Substitutions in a nanobody against Bartonella BH12350

The target is the UPF0102 protein BH12350 from Bartonella.

Target sequence: MGKTTQKGHRQKSFYRGVRAEKWAAWWLRCKGFHIAEIRFKTKCGEIDLIARRGNLVLIVEVKARSTLAEAMAAVSRVNERRIEAAADIWLARQKDRALLCVRFDLIAILPWRWPQHIPAFFMSNK

Starting nanobody, numbered sequentially along the chain: EVQLVESGGGLVQPGGSLRLSCAASGFTFSDATMSWVRQAPGKGLEWVATIVRSDGITDYVDSVKGRFTISRDNAKKSLYLQMNSLRAEDTAVYYCAKYSARSRNPFSRGQGTLVTVSS

The predicted pose of the binder on its target:
Amino acid sequence: MGKTTQKGHRQKSFYRGVRAEKWAAWWLRCKGFHIAEIRFKTKCGEIDLIARRGNLVLIVEVKARSTLAEAMAAVSRVNERRIEAAADIWLARQKDRALLCVRFDLIAILPWRWPQHIPAFFMSNK
Amino acid sequence: EVQLVESGGGLVQPGGSLRLSCAASGFTFSDATMSWVRQAPGKGLEWVATIVRSDGITDYVDSVKGRFTISRDNAKKSLYLQMNSLRAEDTAVYYCAKYSARSRNPFSRGQGTLVTVSS
Repeated sequence: MGKTTQKGHRQKSFYRGVRAEKWAAWWLRCKGFHIAEIRFKTKCGEIDLIARRGNLVLIVEVKARSTLAEAMAAVSRVNERRIEAAADIWLARQKDRALLCVRFDLIAILPWRWPQHIPAFFMSNK
Repeated sequence: EVQLVESGGGLVQPGGSLRLSCAASGFTFSDATMSWVRQAPGKGLEWVATIVRSDGITDYVDSVKGRFTISRDNAKKSLYLQMNSLRAEDTAVYYCAKYSARSRNPFSRGQGTLVTVSS
């Protein structure tokens, strides 16, 4: 009677959506960043994390996947324009906006491993 | 060279209206997210409103919601701020500003136009 076809591995691998962002935020704090926003939402787009260290601002996409390759593939070129627009909105609100430098990073949250932080992964200048 | 030239400021009574304009040049206007910021006497710069690229998606600081409207005309490379129901606290120099998260120079602004709401 066993059967259970497998209980289902139930989607456990993505139950971490919200937790993945909190884990990534914790990881960035360990690197000395202050977390300015988690899930910054605007009418034109959403950013998973915004973090600062001095004048450096990170616009971060967090992807929880089974492998790094899958996390990297999950970043979509369509999201770049929406993320850029949301970042522009956030920057406009900052009182020290003229001093800030922005970088677009990926943090991959993988099972059984520390977060993988890939600087400058998307939003190429070309 | 990025150039932003504001106009339309002046003296107006409380409750009145005024429309600010900004002529832009030196960049692809239709791709830029544009903002108005203001500086009241003795204060730092305050963000007022933002309009994203060609879609006209807008964002406002709470104190001006419902009273101010940001708009753009990409063909004329112009940004506008319609200000209604003006209050004394709206007195400031208003600056047209360009923001781009991808740019080496993410922030540019003009020289400003003075709005005085008196009495």

All structures and effects on binding described here are computed predictions, not measurements.

What does S54D do in the nanobody's CDR2? It leaves predicted binding about the same. The serine has no stable contact with the target, while the aspartate forms a salt bridge with target R81, and binder R102 gains a hydrogen bond to the backbone of target M123. These polar bonds may only repay the cost of shedding water. The starting design remains the current lead.

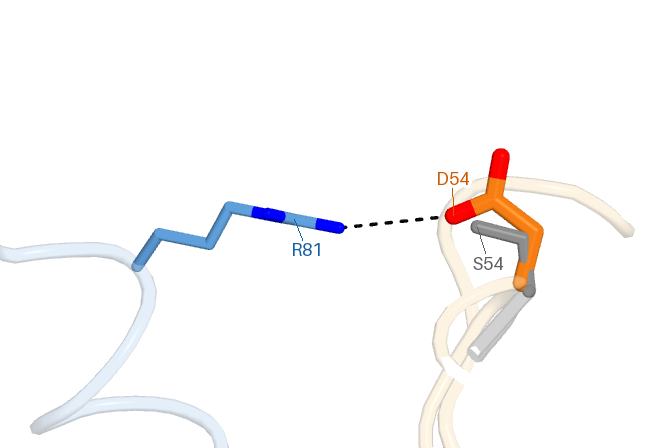
S54D is shown with target R81, with the old side chain in gray, the new one in orange and the target in blue. Here and below, any dashes link polar atoms that lie close in one sampled model; the text goes by what most predictions agree on, which may be fewer bonds.

How does I57Y, also in CDR2, fare? It underperforms the current lead in silico. The isoleucine rests against K43 and C44 in a target loop, and the variant cannot be placed reliably on the target. An aromatic ring may fit this spot less well than a branched aliphatic side chain.

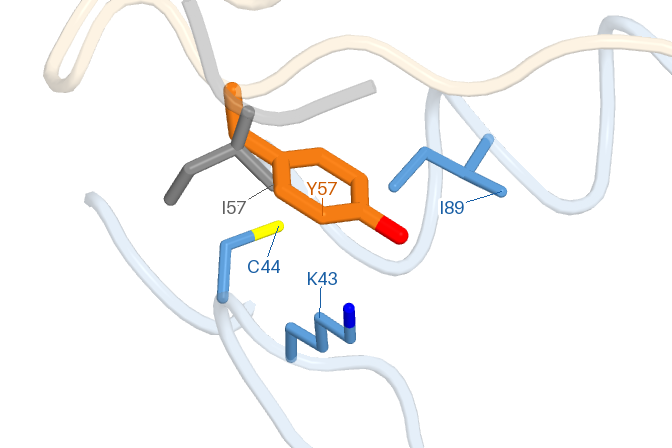
I57Y is shown with target K43, C44 and I89.

What happens with S30E/T33A in CDR1? Predicted affinity decreases sharply. Binder S30 has no lasting contact, but T33 lies against target D88 and hydrogen-bonds to it, which an alanine side chain cannot do. Losing that bond is a plausible cause, although the variant has no dependable modelled arrangement and neither substitution is tested alone.

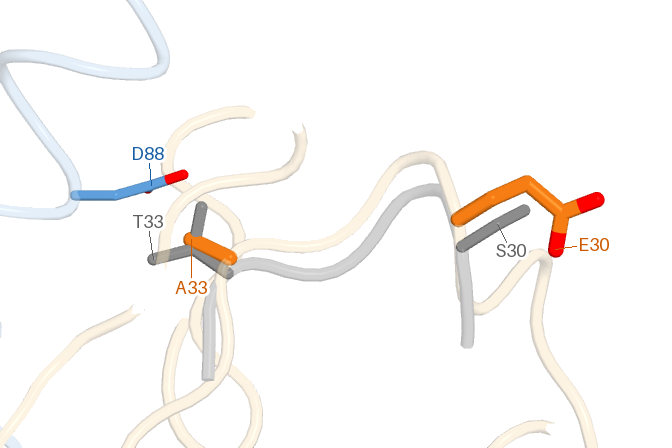
S30E/T33A is shown with target D88.

What is the effect of I57S? It is predicted to impair binding. Where isoleucine meets target K43 and C44, the serine's contacts are unknown because the complex is uncertain. With both a larger and a smaller replacement falling short, this position seems to prefer the shape and nonpolar surface of isoleucine.

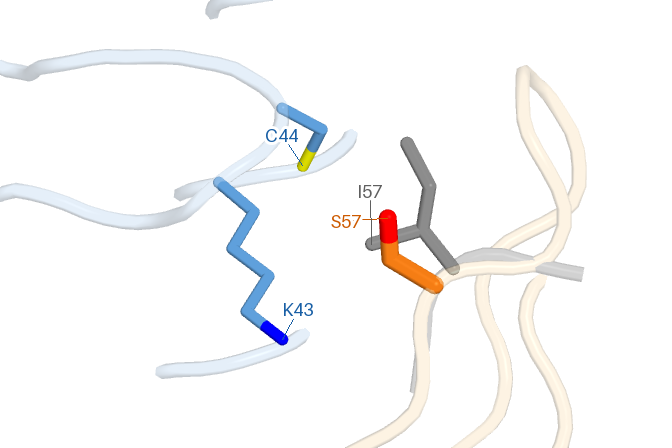
I57S is shown with target K43 and C44.

What follows from reversing a CDR2 charge with R53E? The substitution is expected to reduce affinity greatly. Binder R53 forms a salt bridge with target E84, and the variant yields no trustworthy placement. A likely explanation is that glutamate is repelled by the helix bearing target E84 and D88.

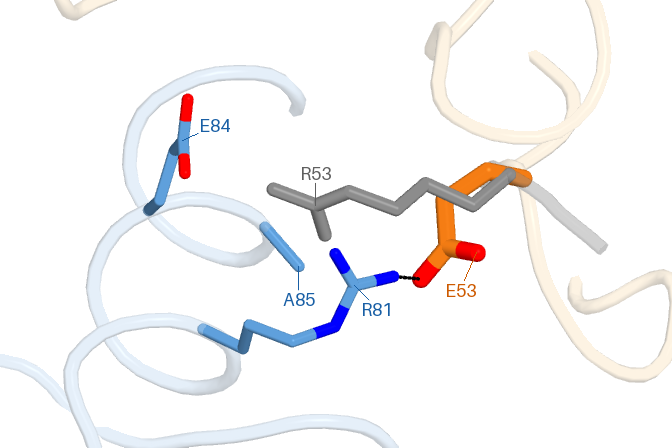
R53E is shown with target R81, E84 and A85.

How does S54D/Y99S, spanning CDR2 and CDR3, compare? It outperforms the starting design in silico and becomes the current lead. Binder Y99 lies against target L91, A92 and R97 and hydrogen-bonds to R97, whereas serine keeps only the contact with A92. Binder D54 again pairs with target R81. Elsewhere, binder A101 gains contact with target A87 and binder R102 with target F104, while binder R53 comes near the like charge of target K126.

Because S54D alone makes little difference, the gain probably comes from Y99S, by itself or in concert with the aspartate. The bulky ring may keep the rest of CDR3 from settling against the target.

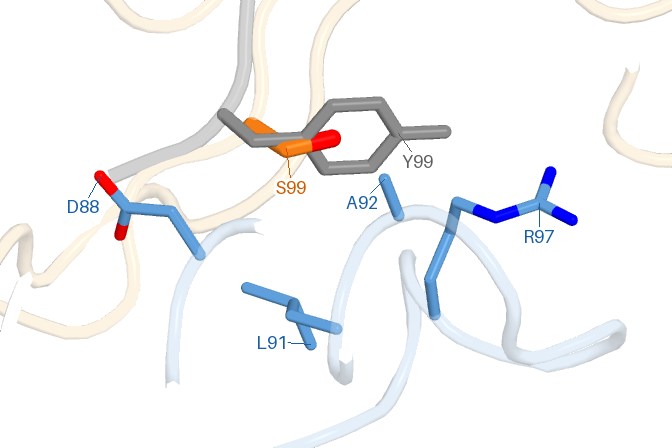
Y99S is shown with target D88, L91, A92 and R97.

What does T50I/F107M do to this design? It is predicted to diminish binding. In CDR2, T50 only grazes target I89 and A92, while isoleucine presses against target D88 and I89. In CDR3, F107 covers target R97 and A98, but methionine reaches only R97, and binder S99 loses its contact with target A92. Either nonpolar bulk beside a carboxylate or the reduced CDR3 contact could be responsible, and this trial cannot separate them.

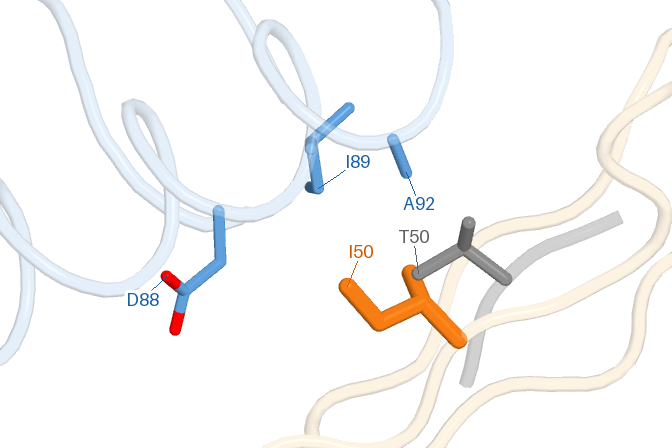
T50I is shown with target D88, I89 and A92.

What comes of removing a CDR1 side chain with S35G? Predicted affinity increases, and the substitution joins S54D/Y99S in the current lead. The serine only brushes target A92, and glycine makes no persistent contact, so the contacts do not explain the gain. Extra room or backbone freedom within the nanobody is one possibility.

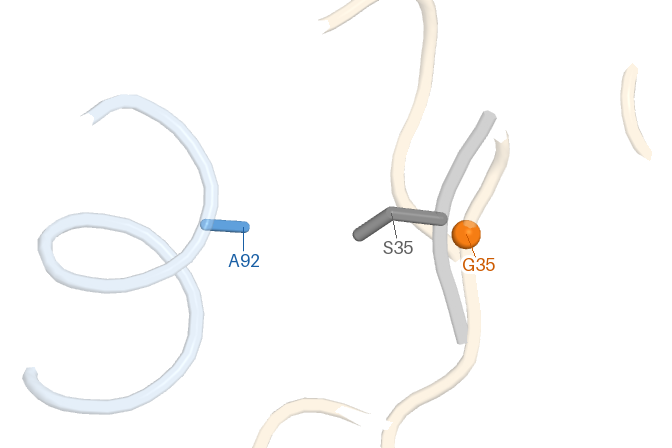
S35G is shown with target A92.

How does the design respond to A101H in CDR3? It underperforms in silico by a wide margin. The alanine nestles against target A87 and V102 while its backbone hydrogen-bonds to target D88. No reliable complex emerges with histidine, which suggests that a ring cannot fit where the binder's backbone comes so close.

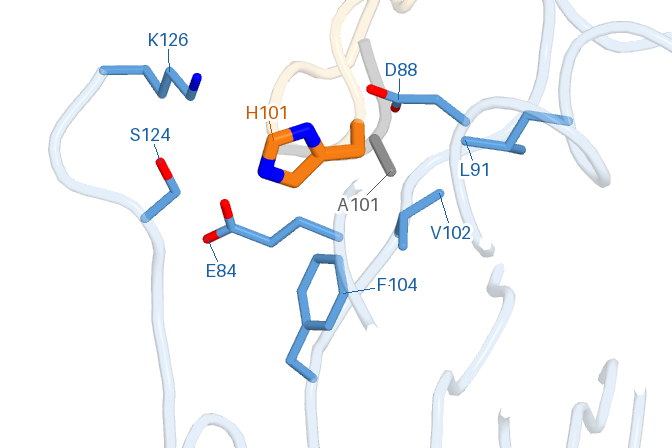
A101H is shown with nearby target residues including D88, L91, V102 and F104.

What about P106M, further along CDR3? It is expected to reduce affinity. The proline makes only glancing contact with target L91, R97 and L100, while methionine settles against target L91, C101 and V102. Proline restricts the backbone, and losing that restraint may cost more than the closer contact returns.

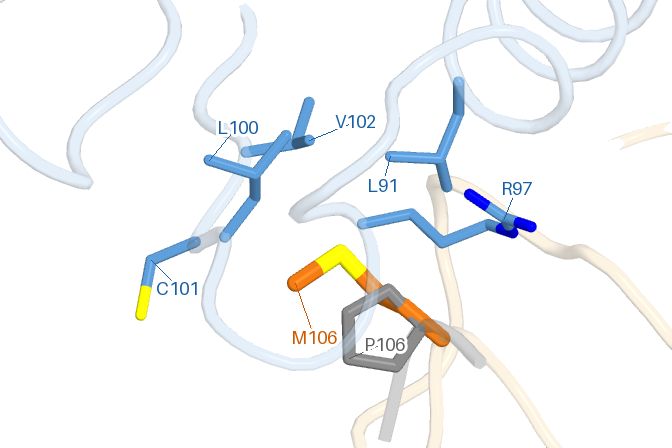
P106M is shown with target L91, R97, L100, C101 and V102.

How does R53D fare? Predicted affinity decreases. In the current lead, binder R53 sits near the like charge of target R81. Aspartate removes that pairing but finds no stable partner, although binder S99 gains a hydrogen bond to the backbone of target D88. As with glutamate, a negative charge here may be disfavored by the target's nearby acidic residues.

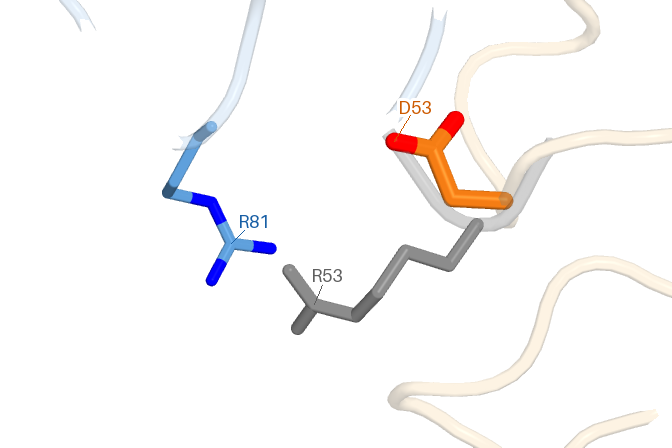
R53D is shown with target R81.

What does S99I do in CDR3? It is predicted to boost binding strongly, and the current lead now carries S35G/S54D/Y99I relative to the start. Serine touches only target A92, whereas isoleucine lies along D88, L91 and A92 on one face of the target helix. Binder V52 also gains contact with target A85, and binder P106 with target A98. Isoleucine appears to fill space that serine leaves empty, without the awkward bulk of tyrosine.

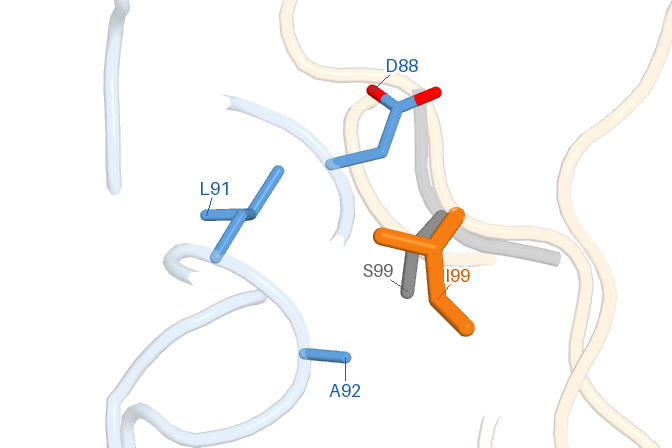
S99I is shown with target D88, L91 and A92.

What results from T33N/R102K? The pair is predicted to impair binding. Asparagine keeps the threonine's contact and hydrogen bond with target D88. Binder R102 lies against target E84 and M123, forms a salt bridge with E84 and hydrogen-bonds to the backbone of target S124. Lysine touches target E84 and F104 but makes neither polar bond, and binder R53 pairs with E84 instead. Losing arginine's broad, hydrogen-bonding tip may matter, but neither substitution is isolated.

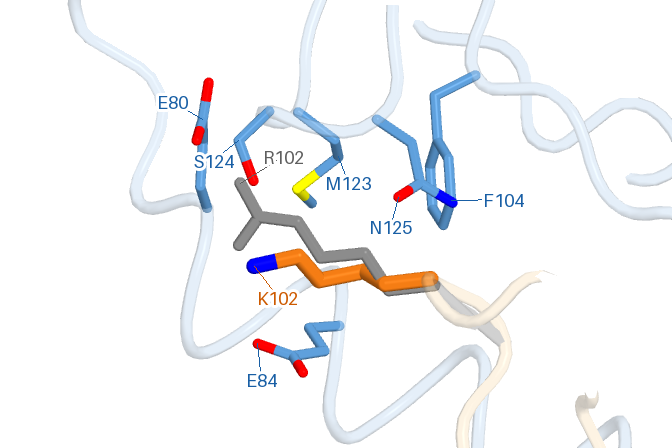
R102K is shown with nearby target residues including E84, F104, M123 and S124.

What happens when R53W puts an aromatic ring in CDR2? Predicted affinity is essentially unchanged, and the current lead stays. Arginine leans against target R81 despite their shared charge, while tryptophan spreads over target R81, E84 and A85. The broader contact brings no evident benefit, perhaps because it covers charged groups that favor water.

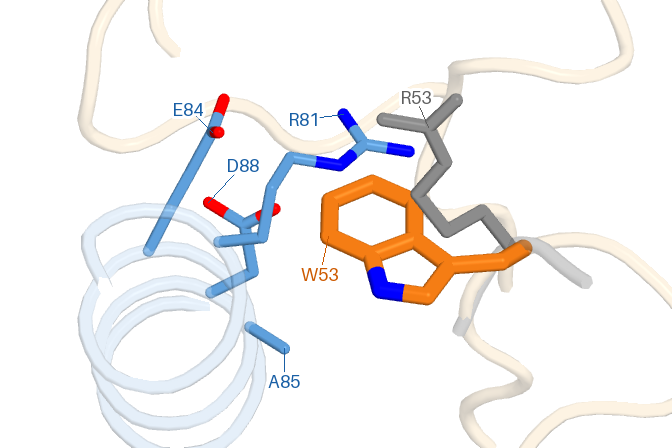
R53W is shown with target R81, E84, A85 and D88.

How does the CDR3 charge reversal R104D compare? It performs on a par with the current lead in silico and is not kept. The arginine only skims target N125, and aspartate has no stable contact, while binder T50 picks up contact with target A92. Binder position 104 seems too peripheral for its charge to matter much.

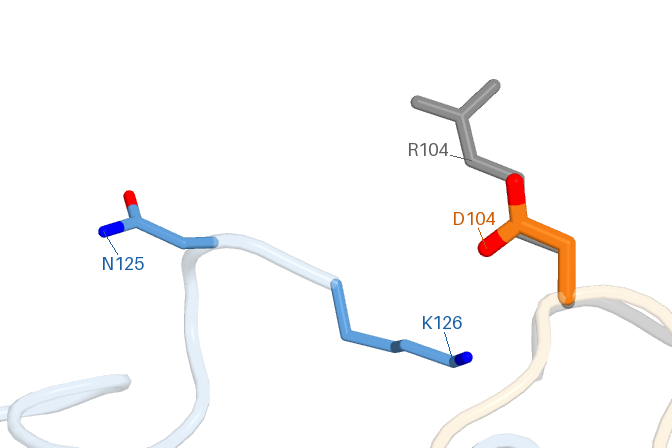
R104D is shown with target N125 and K126.

What is the effect of R53Y/S100L? It is predicted to diminish binding. In place of the arginine's contact with target R81, tyrosine hydrogen-bonds to that residue's backbone and both touches and hydrogen-bonds to target E84. Binder position 100 stays at the margin, near target D88 and L91 as serine and E84 and D88 as leucine. Binder V52 trades target A85 for C44, and binder P106 loses target A98. The loops may be seated less well, though the effect cannot be assigned to either substitution.

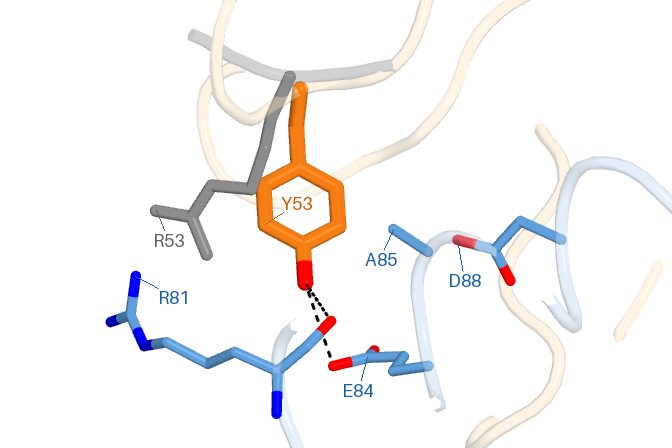
R53Y is shown with target R81, E84, A85 and D88.

What does R53H do? Predicted binding holds about level, so the current lead is retained. Histidine keeps the contact with target R81 without the close pairing of positive charges, and binder T50 gains contact with target A92. Together with the tryptophan result, this suggests that binder position 53 does not need a positive charge in this design.

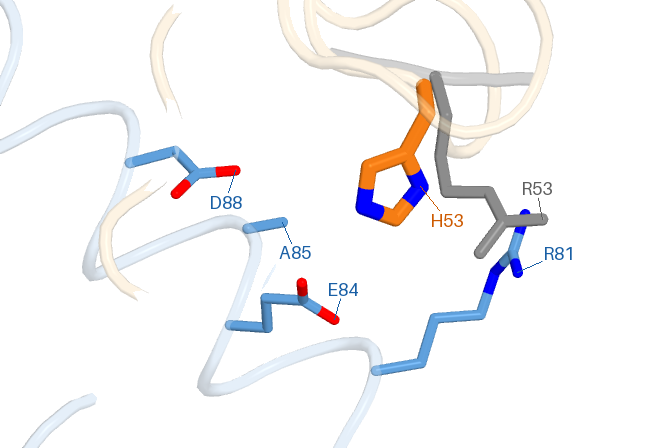
R53H is shown with target R81, E84, A85 and D88.

The best design overall carries S35G/S54D/Y99I. It far outperforms the starting nanobody in silico, and its interface is predicted with confidence.

Final sequence: EVQLVESGGGLVQPGGSLRLSCAASGFTFSDATMGWVRQAPGKGLEWVATIVRDDGITDYVDSVKGRFTISRDNAKKSLYLQMNSLRAEDTAVYYCAKISARSRNPFSRGQGTLVTVSS

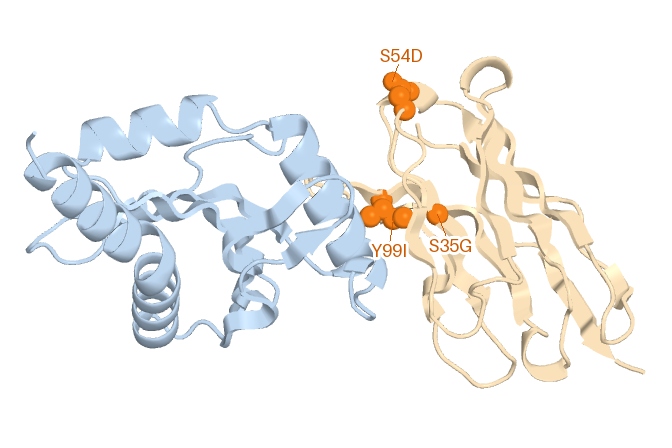
The whole final complex is shown with the target in pale blue, the binder in pale orange and the side chains that differ from the start as orange spheres.

The predictions favor a binder that fits closely along the target helix running from E84 to R93. At binder position 99, a branched, nonpolar isoleucine against target D88, L91 and A92 is preferred to serine or tyrosine. Binder position 101 is best kept small, with its backbone bonded to target D88, and glycine is favored over serine at 35. Around this center, binder I57 meets target K43 and C44, V52 meets target A85 and I89, and P106 and F107 meet target A98. Framework W47 rests on target A92 and R93.

The favored polar contacts run from binder T33 to target D88, from binder R102 to target E84 and the S124 backbone, and from binder D59 to target R93. The evidence for these positions is uneven, since binder W47, V52 and D59 are never varied, and T33, R102 and F107 change only in pairs.

The predictions tolerate tryptophan or histidine at binder position 53 and aspartate at 54 or 104. They disfavor an acidic residue at 53, tyrosine or serine at 57, histidine at 101 and methionine at 106. Added contact alone is a poor guide, and the computed results favor matching each side chain's size and shape to the space this target offers.